# Fitting a minibinder to a GNAT family acetyltransferase

The site on this GNAT family acetyltransferase from Pseudomonadaceae posed a mixed chemical problem: leucines and aromatic rings lay among charged side chains and exposed backbone. Covering such a surface means burying hydrophobic groups without stranding their polar neighbours.

The starting minibinder had 63 residues and met the site with two helices. All structures and outcomes here were predicted computationally, and none was tested by experiment.

Target sequence: MPVVVELLGPNLTEQDRQDLLKIYADAPEGLLTSEQSITTLIEQASQATHLLGARFNSRLLGAAVLKPEATHWTLSHLCVRALTRRRGVGSRLLDEATRLATEAGFPLQLQGVRNELGVLALIERAQKA

Starting binder: NSPEGESKISAPDLAKMIWEVMAKKKSKRIRRKAAKHWPQVSQDPSPETVAILHKELMELANQ

Predicted complex (target, then binder):
Amino acid sequence: MPVVVELLGPNLTEQDRQDLLKIYADAPEGLLTSEQSITTLIEQASQATHLLGARFNSRLLGAAVLKPEATHWTLSHLCVRALTRRRGVGSRLLDEATRLATEAGFPLQLQGVRNELGVLALIERAQKA
Amino acid sequence: NSPEGESKISAPDLAKMIWEVMAKKKSKRIRRKAAKHWPQVSQDPSPETVAILHKELMELANQ
């Protein structure tokens, strides 16, 4: 069964909310600033229609915030469950965001991904393309 | 009160329609036009803006 990237919210199911909490609880400290809690991030991004989820077997295993800005789109807060990194969840989120931004005619700017060696390598490959 | 029979789509629902066009349409031109609407929908649009973008998106979908 493939990993599916989709737009989440604004009315998250309780299961999806709990999955998102688990995803961001695994995040490195630098991914979430002191001004953002996990709950605030999830609520604000889903209400603004900026929250992407990566779903596998009905469960969210990764998430990211994709913002369309005036001259570029920004992908931030990319985080995946540690147990699922070998399944390419992070790369699916990054590839889909990159494809959508490129098709819209905007560069994709990446922010806020730290301490995830596989994720960092994926970001560097996307920026090279 | 929708005397013209307009569908009252919410901004989040319109954003999801834009995402479906961007994910499904084979025409790059159509996907690009739909994707350019996403910033306006994502930035707290007025109901009038939502209605205008909805009509434009439906026209794109018919191409």

Each step made substitutions in the parent sequence, the best binder so far. They were carried forward only where stated.

Step 1. Pro12Asp, Arg31Val and Ala35Asp came together. Binder Pro12 had rested on target Pro10, Arg31 had formed a salt bridge with target Glu103, and Ala35 had touched target Trp73 and Ala104. The short version: weaker predicted binding. No reliable binding pose emerged, perhaps because a salt bridge was removed and acids faced nonpolar surface.

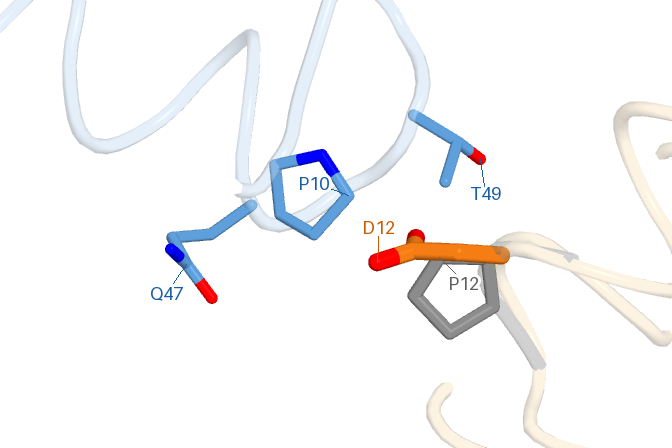
Pro12Asp overlaid on the parent's pose near target Pro10, Gln47 and Thr49, with the old side chain gray, the new one orange and target residues blue. The close-ups each come from a single predicted structure, whose polar contacts are dashed; some don't hold up in repeat predictions, and the text doesn't count them.

Step 2. Next came Ala15Lys, Trp19Tyr and His37Ile. In the first helix, Ala15 had touched target Thr49, and Trp19 target Leu7, Leu52 and Leu100; binder His37 had no steady partner. As a result of these substitutions, predicted affinity rose greatly, and this became the parent sequence. Lys15 hydrogen-bonded to target Thr49, His50 and the Ala48 backbone. Tyr19 still met target Leu7 and Leu100 while bonding to target Glu96 and the Val5 backbone. Ile37 found no partner, so the new hydrogen bonds were the likelier explanation.

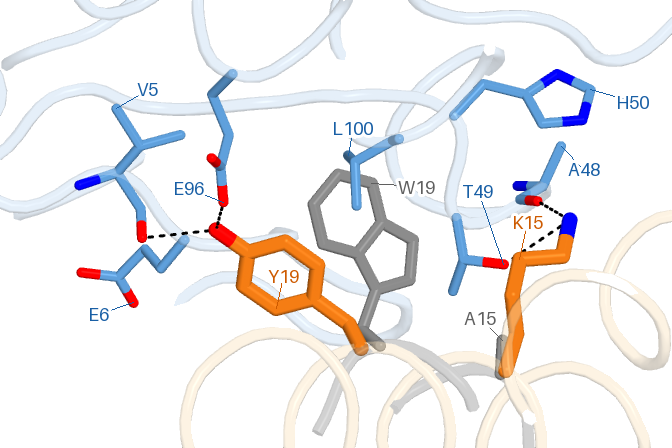
Trp19Tyr and Ala15Lys among target Val5, Ala48, Thr49, His50, Glu96 and Leu100.

Step 3. Lys15Ser, Lys16Val and Ala35Glu followed. Lys15 had bonded around target Thr49, Lys16 had touched target Leu7 and bonded to the target's Gly9 backbone, and Ala35 had met target Glu103 and Ala104. Computationally, this binder bound far less favorably than the parent sequence. It had no dependable pose, and no single substitution could be blamed.

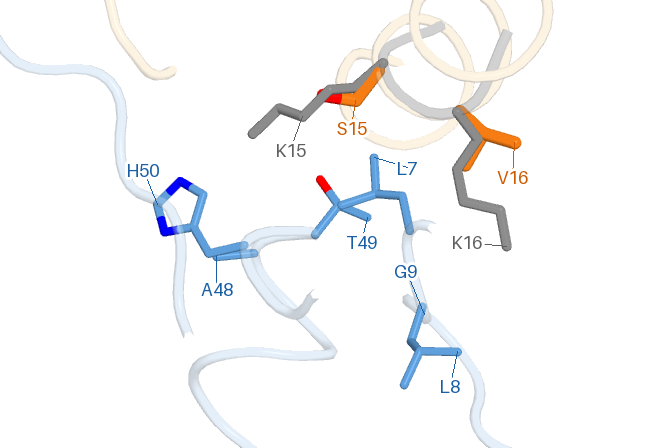
Lys16Val and Lys15Ser overlaid on the parent's pose near target Leu7, Gly9, Thr49 and His50.

Step 4. Pro12Glu, Lys16Glu and Trp38Leu altered the contacts with target Pro10 and Gly9, plus a ring lying against target Leu7, Trp73 and Leu100. In short, much worse binding was predicted. The binder could not be placed reliably; added negative charge and lost ring surface were both plausible causes.

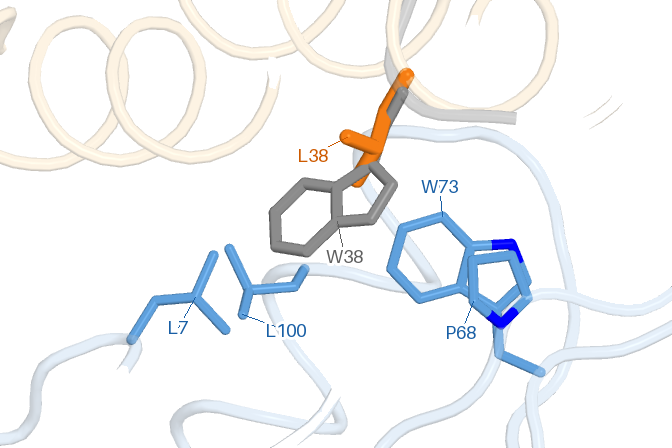
Trp38Leu overlaid on the parent's pose near target Leu7, Pro68, Trp73 and Leu100.

Step 5. Ala23Met lengthened a first-helix residue that had grazed target Arg99. As a result, predicted affinity was lost. Methionine only brushed target Val5, Glu96 and Arg99. Target Thr49 lost its hydrogen bond from binder Lys15 and gained contact with binder Lys16, suggesting a small shift in seating.

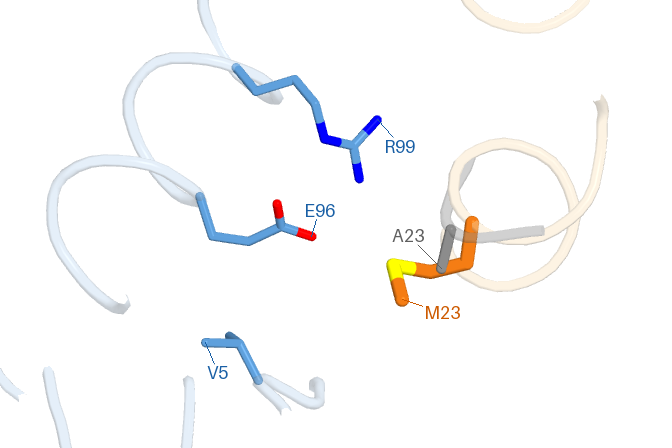
Ala23Met beside target Val5, Glu96 and Arg99.

Step 6. Asp13Glu, Ala35Leu and Lys36Met were combined. Asp13 had skimmed target Pro10, Ala35 had sat against target Glu103 and Ala104, and Lys36 had brushed target Ala104 and Gly105. Computationally, binding compared very poorly with the parent's. No trustworthy pose resulted, with crowding at binder position 35 one possible reason.

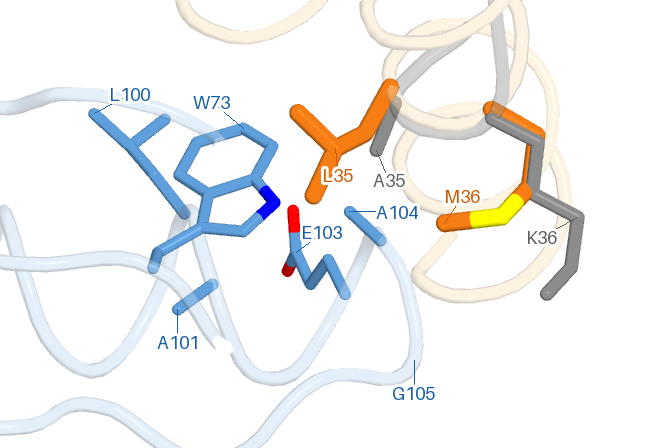
Ala35Leu and Lys36Met overlaid on the parent's pose near target Trp73, Glu103, Ala104 and Gly105.

Step 7. Arg31Asn replaced the second-helix arginine that had paired with target Glu103, close to the like charge of target Arg99. The short version: far weaker predicted binding. Asparagine still touched target Glu103 but made no salt bridge, and some first-helix contacts disappeared. The ion pair apparently outweighed any nearby repulsion.

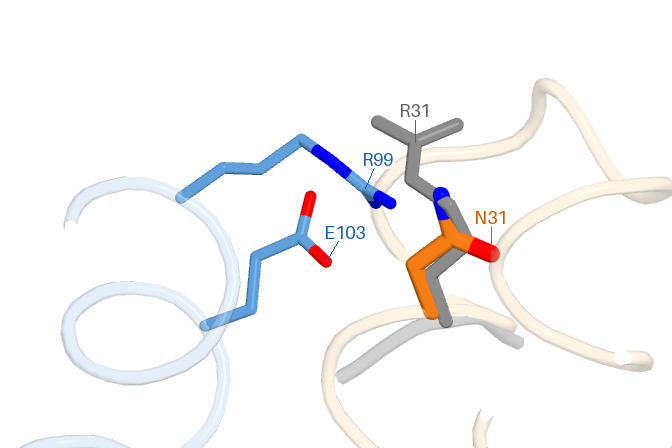
Arg31Asn beside target Arg99 and Glu103.

Step 8. Ala35Met alone enlarged the side chain facing target Glu103 and Ala104. As a result, much of the predicted affinity was lost. No credible pose remained, suggesting that the second helix ran too close to the target here to admit a long side chain.

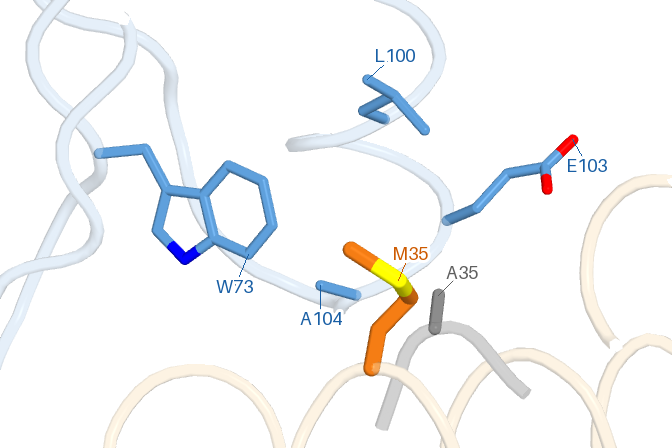
Ala35Met near target Trp73, Leu100, Glu103 and Ala104.

Step 9. Asp13Glu, Lys15Glu and Ala23Val changed the light contacts with target Pro10 and Arg99, and the lysine bonded to target Ala48, Thr49 and His50. Computationally, this binder bound less favorably than the parent sequence. Glu15 still bonded to target Thr49 and His50 but lost target Leu7 and Ala48; Glu13 had no steady contact and Val23 stayed marginal. Glutamate cannot donate a hydrogen bond to a backbone carbonyl, which may have contributed.

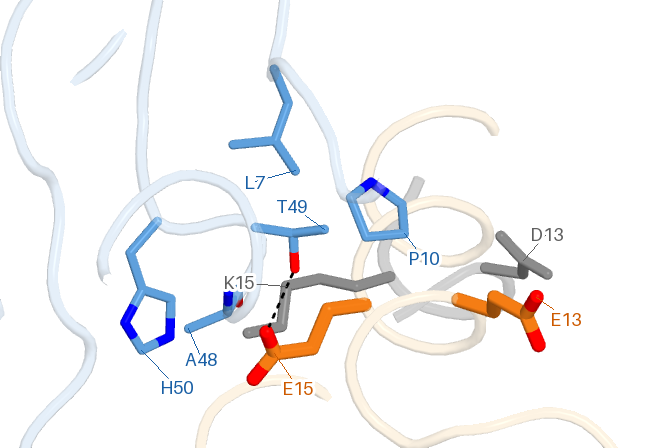
Lys15Glu and Asp13Glu near target Leu7, Pro10, Ala48, Thr49 and His50.

Step 10. Tyr19Phe removed just the hydroxyl from the residue bonded to target Glu96 and the Val5 backbone. In brief, the prediction was much worse binding. The ring still lay against target Val5, Glu6, Leu7 and Leu100, but both hydrogen bonds vanished, implying that the hydroxyl anchored it.

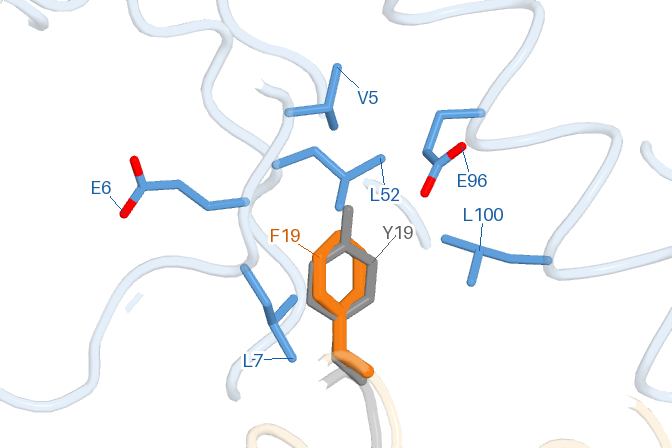
Tyr19Phe among target Val5, Glu6, Leu7, Glu96 and Leu100.

Step 11. Tyr19Trp restored the original residue in place of that same hydrogen-bonding tyrosine. As a result, predicted affinity fell sharply. The pose became uncertain, although the starting design had accommodated tryptophan. The larger indole probably could not reproduce tyrosine's polar contacts.

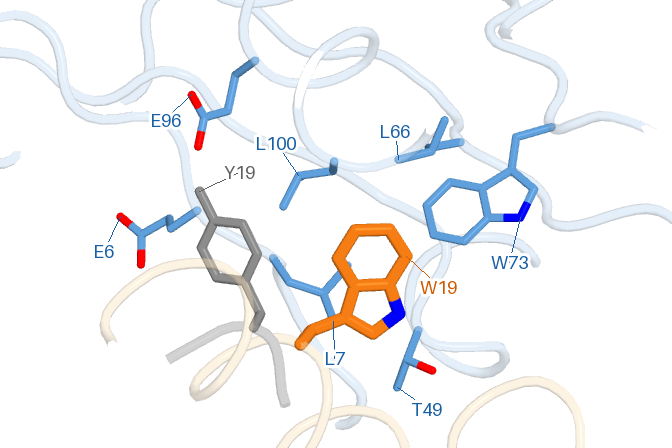
Tyr19Trp near target Glu6, Leu7, Trp73, Glu96 and Leu100.

Step 12. Trp38Leu, now alone, replaced the ring touching target Leu7, Trp73 and Leu100. Computationally, the binder bound far less favorably than its parent. It lacked a reliable pose; leucine, though hydrophobic, was presumably too small to span this patch.

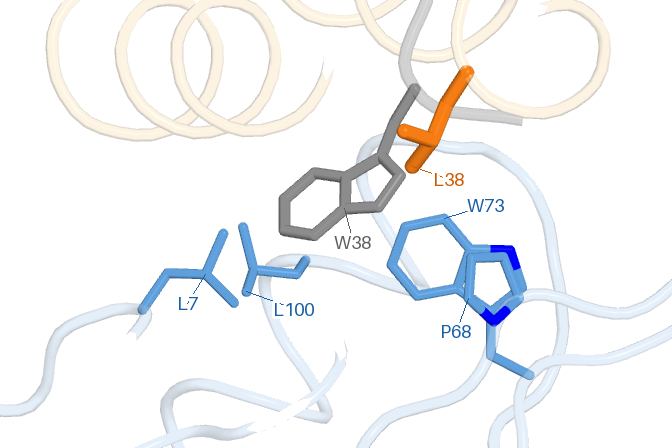
Trp38Leu among target Leu7, Pro68, Trp73 and Leu100.

Step 13. Ala35Gly removed the methyl group resting on target Glu103 and Ala104. The short version: better predicted binding, and a new parent sequence. Glycine only grazed target Trp73, Ala104 and Phe106, while binder Pro39 gained contact with target Glu69 and Phe106. Glycine usually costs helix stability, but here it may have allowed a closer approach, outweighing losses such as the bond from binder Lys15 to target Thr49.

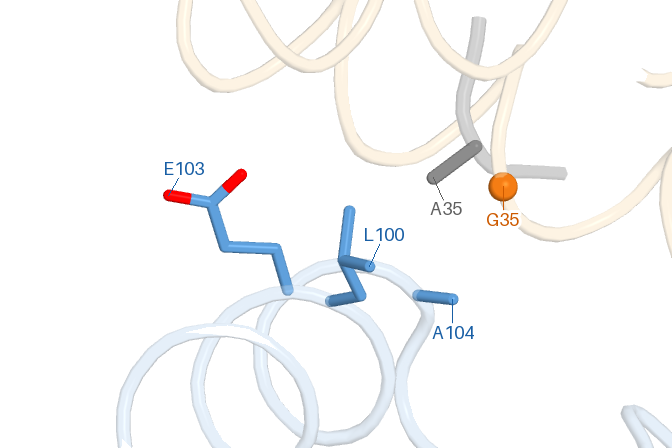
Ala35Gly beside target Leu100, Glu103 and Ala104.

Step 14. Ala23Met was repeated in the new parent, where alanine again skimmed target Arg99. As a result, predicted affinity was neither gained nor lost. Methionine lightly touched target Glu96 and Arg99, and its earlier penalty seemed to depend on the surrounding sequence.

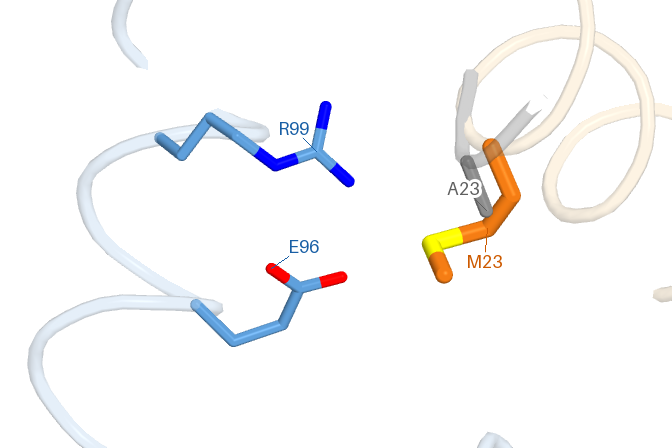
Ala23Met beside target Glu96 and Arg99.

Step 15. Ile9Val shortened a binder loop residue with no lasting target contact. Computationally, this binder bound comparably to the parent sequence. Valine made no steady contact either, consistent with a position outside the interface.

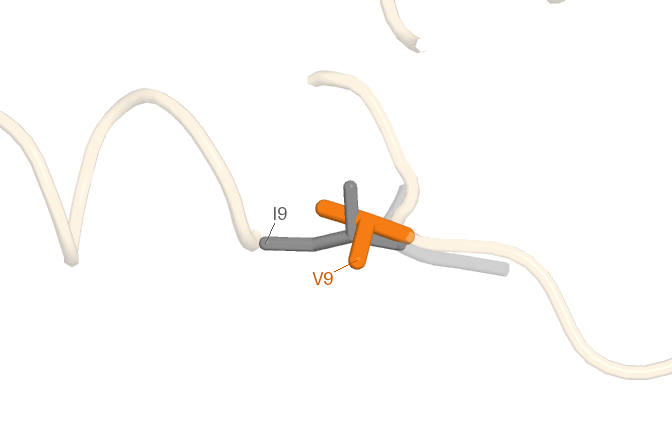
Ile9Val, with no target residue near enough to draw.

Step 16. Lys16Arg, Lys26Arg and Trp38Ile came together. Lys16 had met target Leu7, Gly9 and Thr49, binder Lys26 had no steady partner, and Trp38 had covered target Leu7, Pro68, Trp73 and Leu100. In short, much weaker binding was predicted. No dependable pose emerged, leaving the lost ring a plausible but unproven cause.

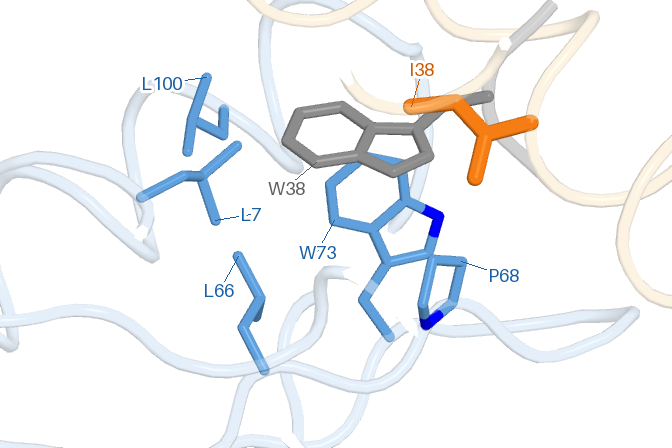
Trp38Ile near target Leu7, Leu66, Pro68, Trp73 and Leu100.

Step 17. Gly5Glu, Lys16Arg and Ser42Val changed a loop residue without steady contacts, the lysine lying along target Leu7 and Thr49, and a serine brushing target His50 and Pro68. As a result, predicted affinity dropped steeply. Arg16 bonded to the target backbone at Leu7 and Gly9 but lost lysine's packing, Val42 met target His50, and Glu5 stayed unengaged. Binder Lys36 lost its bond to the target's Ala104 backbone. These modest changes did not clearly explain so large a drop.

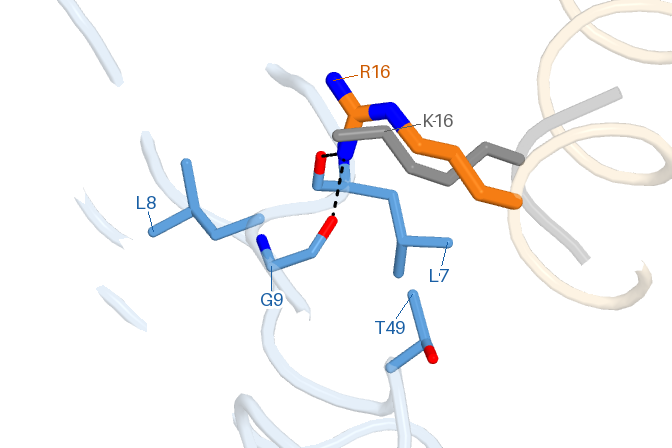
Lys16Arg beside target Leu7, Leu8, Gly9 and Thr49.

Step 18. Trp38Ile alone replaced the ring spanning target Leu7, Pro68, Trp73 and Leu100. Computationally, binding was far less favorable than the parent's. Isoleucine reached only target Pro68 and Trp73, and binder Lys15 and Tyr19 lost hydrogen bonds to target His50 and Val5, respectively. Tryptophan therefore probably helped seat both helices.

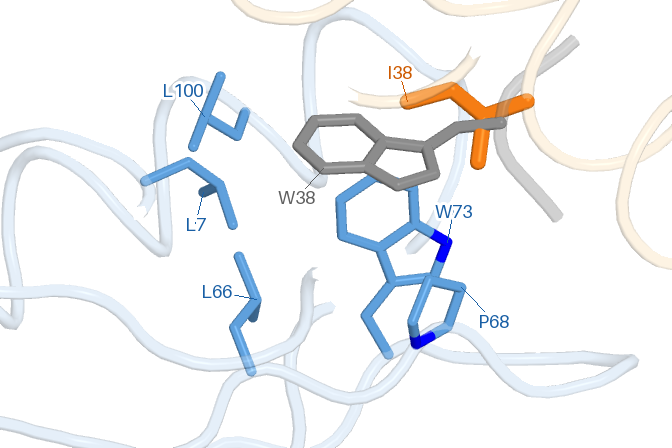
Trp38Ile among target Leu7, Leu66, Pro68, Trp73 and Leu100.

Step 19. Pro39Val exchanged a second-helix residue touching target Pro68, Glu69, Trp73 and Phe106. The short version: likely no change in predicted binding. Valine kept those contacts and added target Ala70, while binder Arg32 lost target Glu103. Either compact, nonpolar residue seemed to fit.

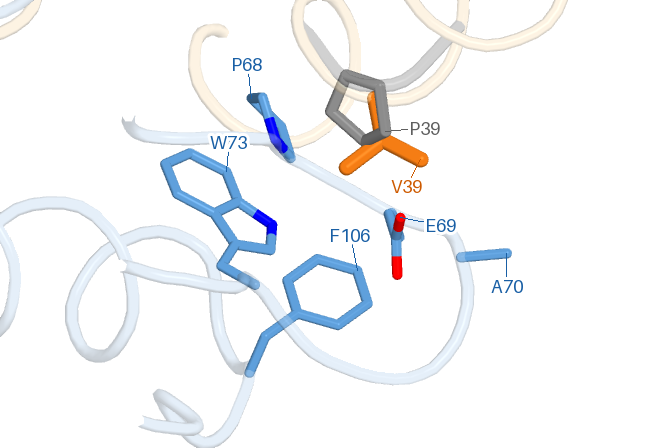
Pro39Val among target Pro68, Glu69, Ala70, Trp73 and Phe106.

The best design came from step 13. It carried Ala15Lys, Trp19Tyr, Ala35Gly and His37Ile, had a confidently modelled interface, and was predicted to bind far better than the start.

Final binder: NSPEGESKISAPDLKKMIYEVMAKKKSKRIRRKAGKIWPQVSQDPSPETVAILHKELMELANQ

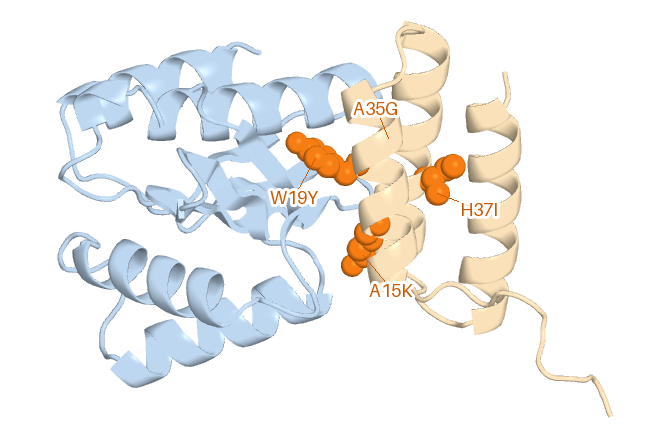
The final complex, with the target pale blue, the binder pale orange and side chains that differ from the start as orange spheres.

For this target, the predictions favored three binder anchors, each supported by single substitutions. Tyr19 supplied a ring against target Leu7 and Leu100, with a hydroxyl for target Glu96 and the Val5 backbone. Trp38 spanned the hydrophobic patch around target Trp73, and Arg31 offered target Glu103 a positive charge. Binder position 35 favored minimal bulk, with glycine ahead of alanine and methionine far behind.

Binder Lys15 and Lys16 supplied hydrogen bonds to the target backbone at Ala48 and Gly9, although neither was varied alone. Binder positions 9 and 39 tolerated valine, and enlarging position 23 brought no gain. The predictions argued most strongly against swapping Tyr19 for phenylalanine or tryptophan, shrinking Trp38 to an aliphatic residue, neutralizing Arg31 or crowding position 35.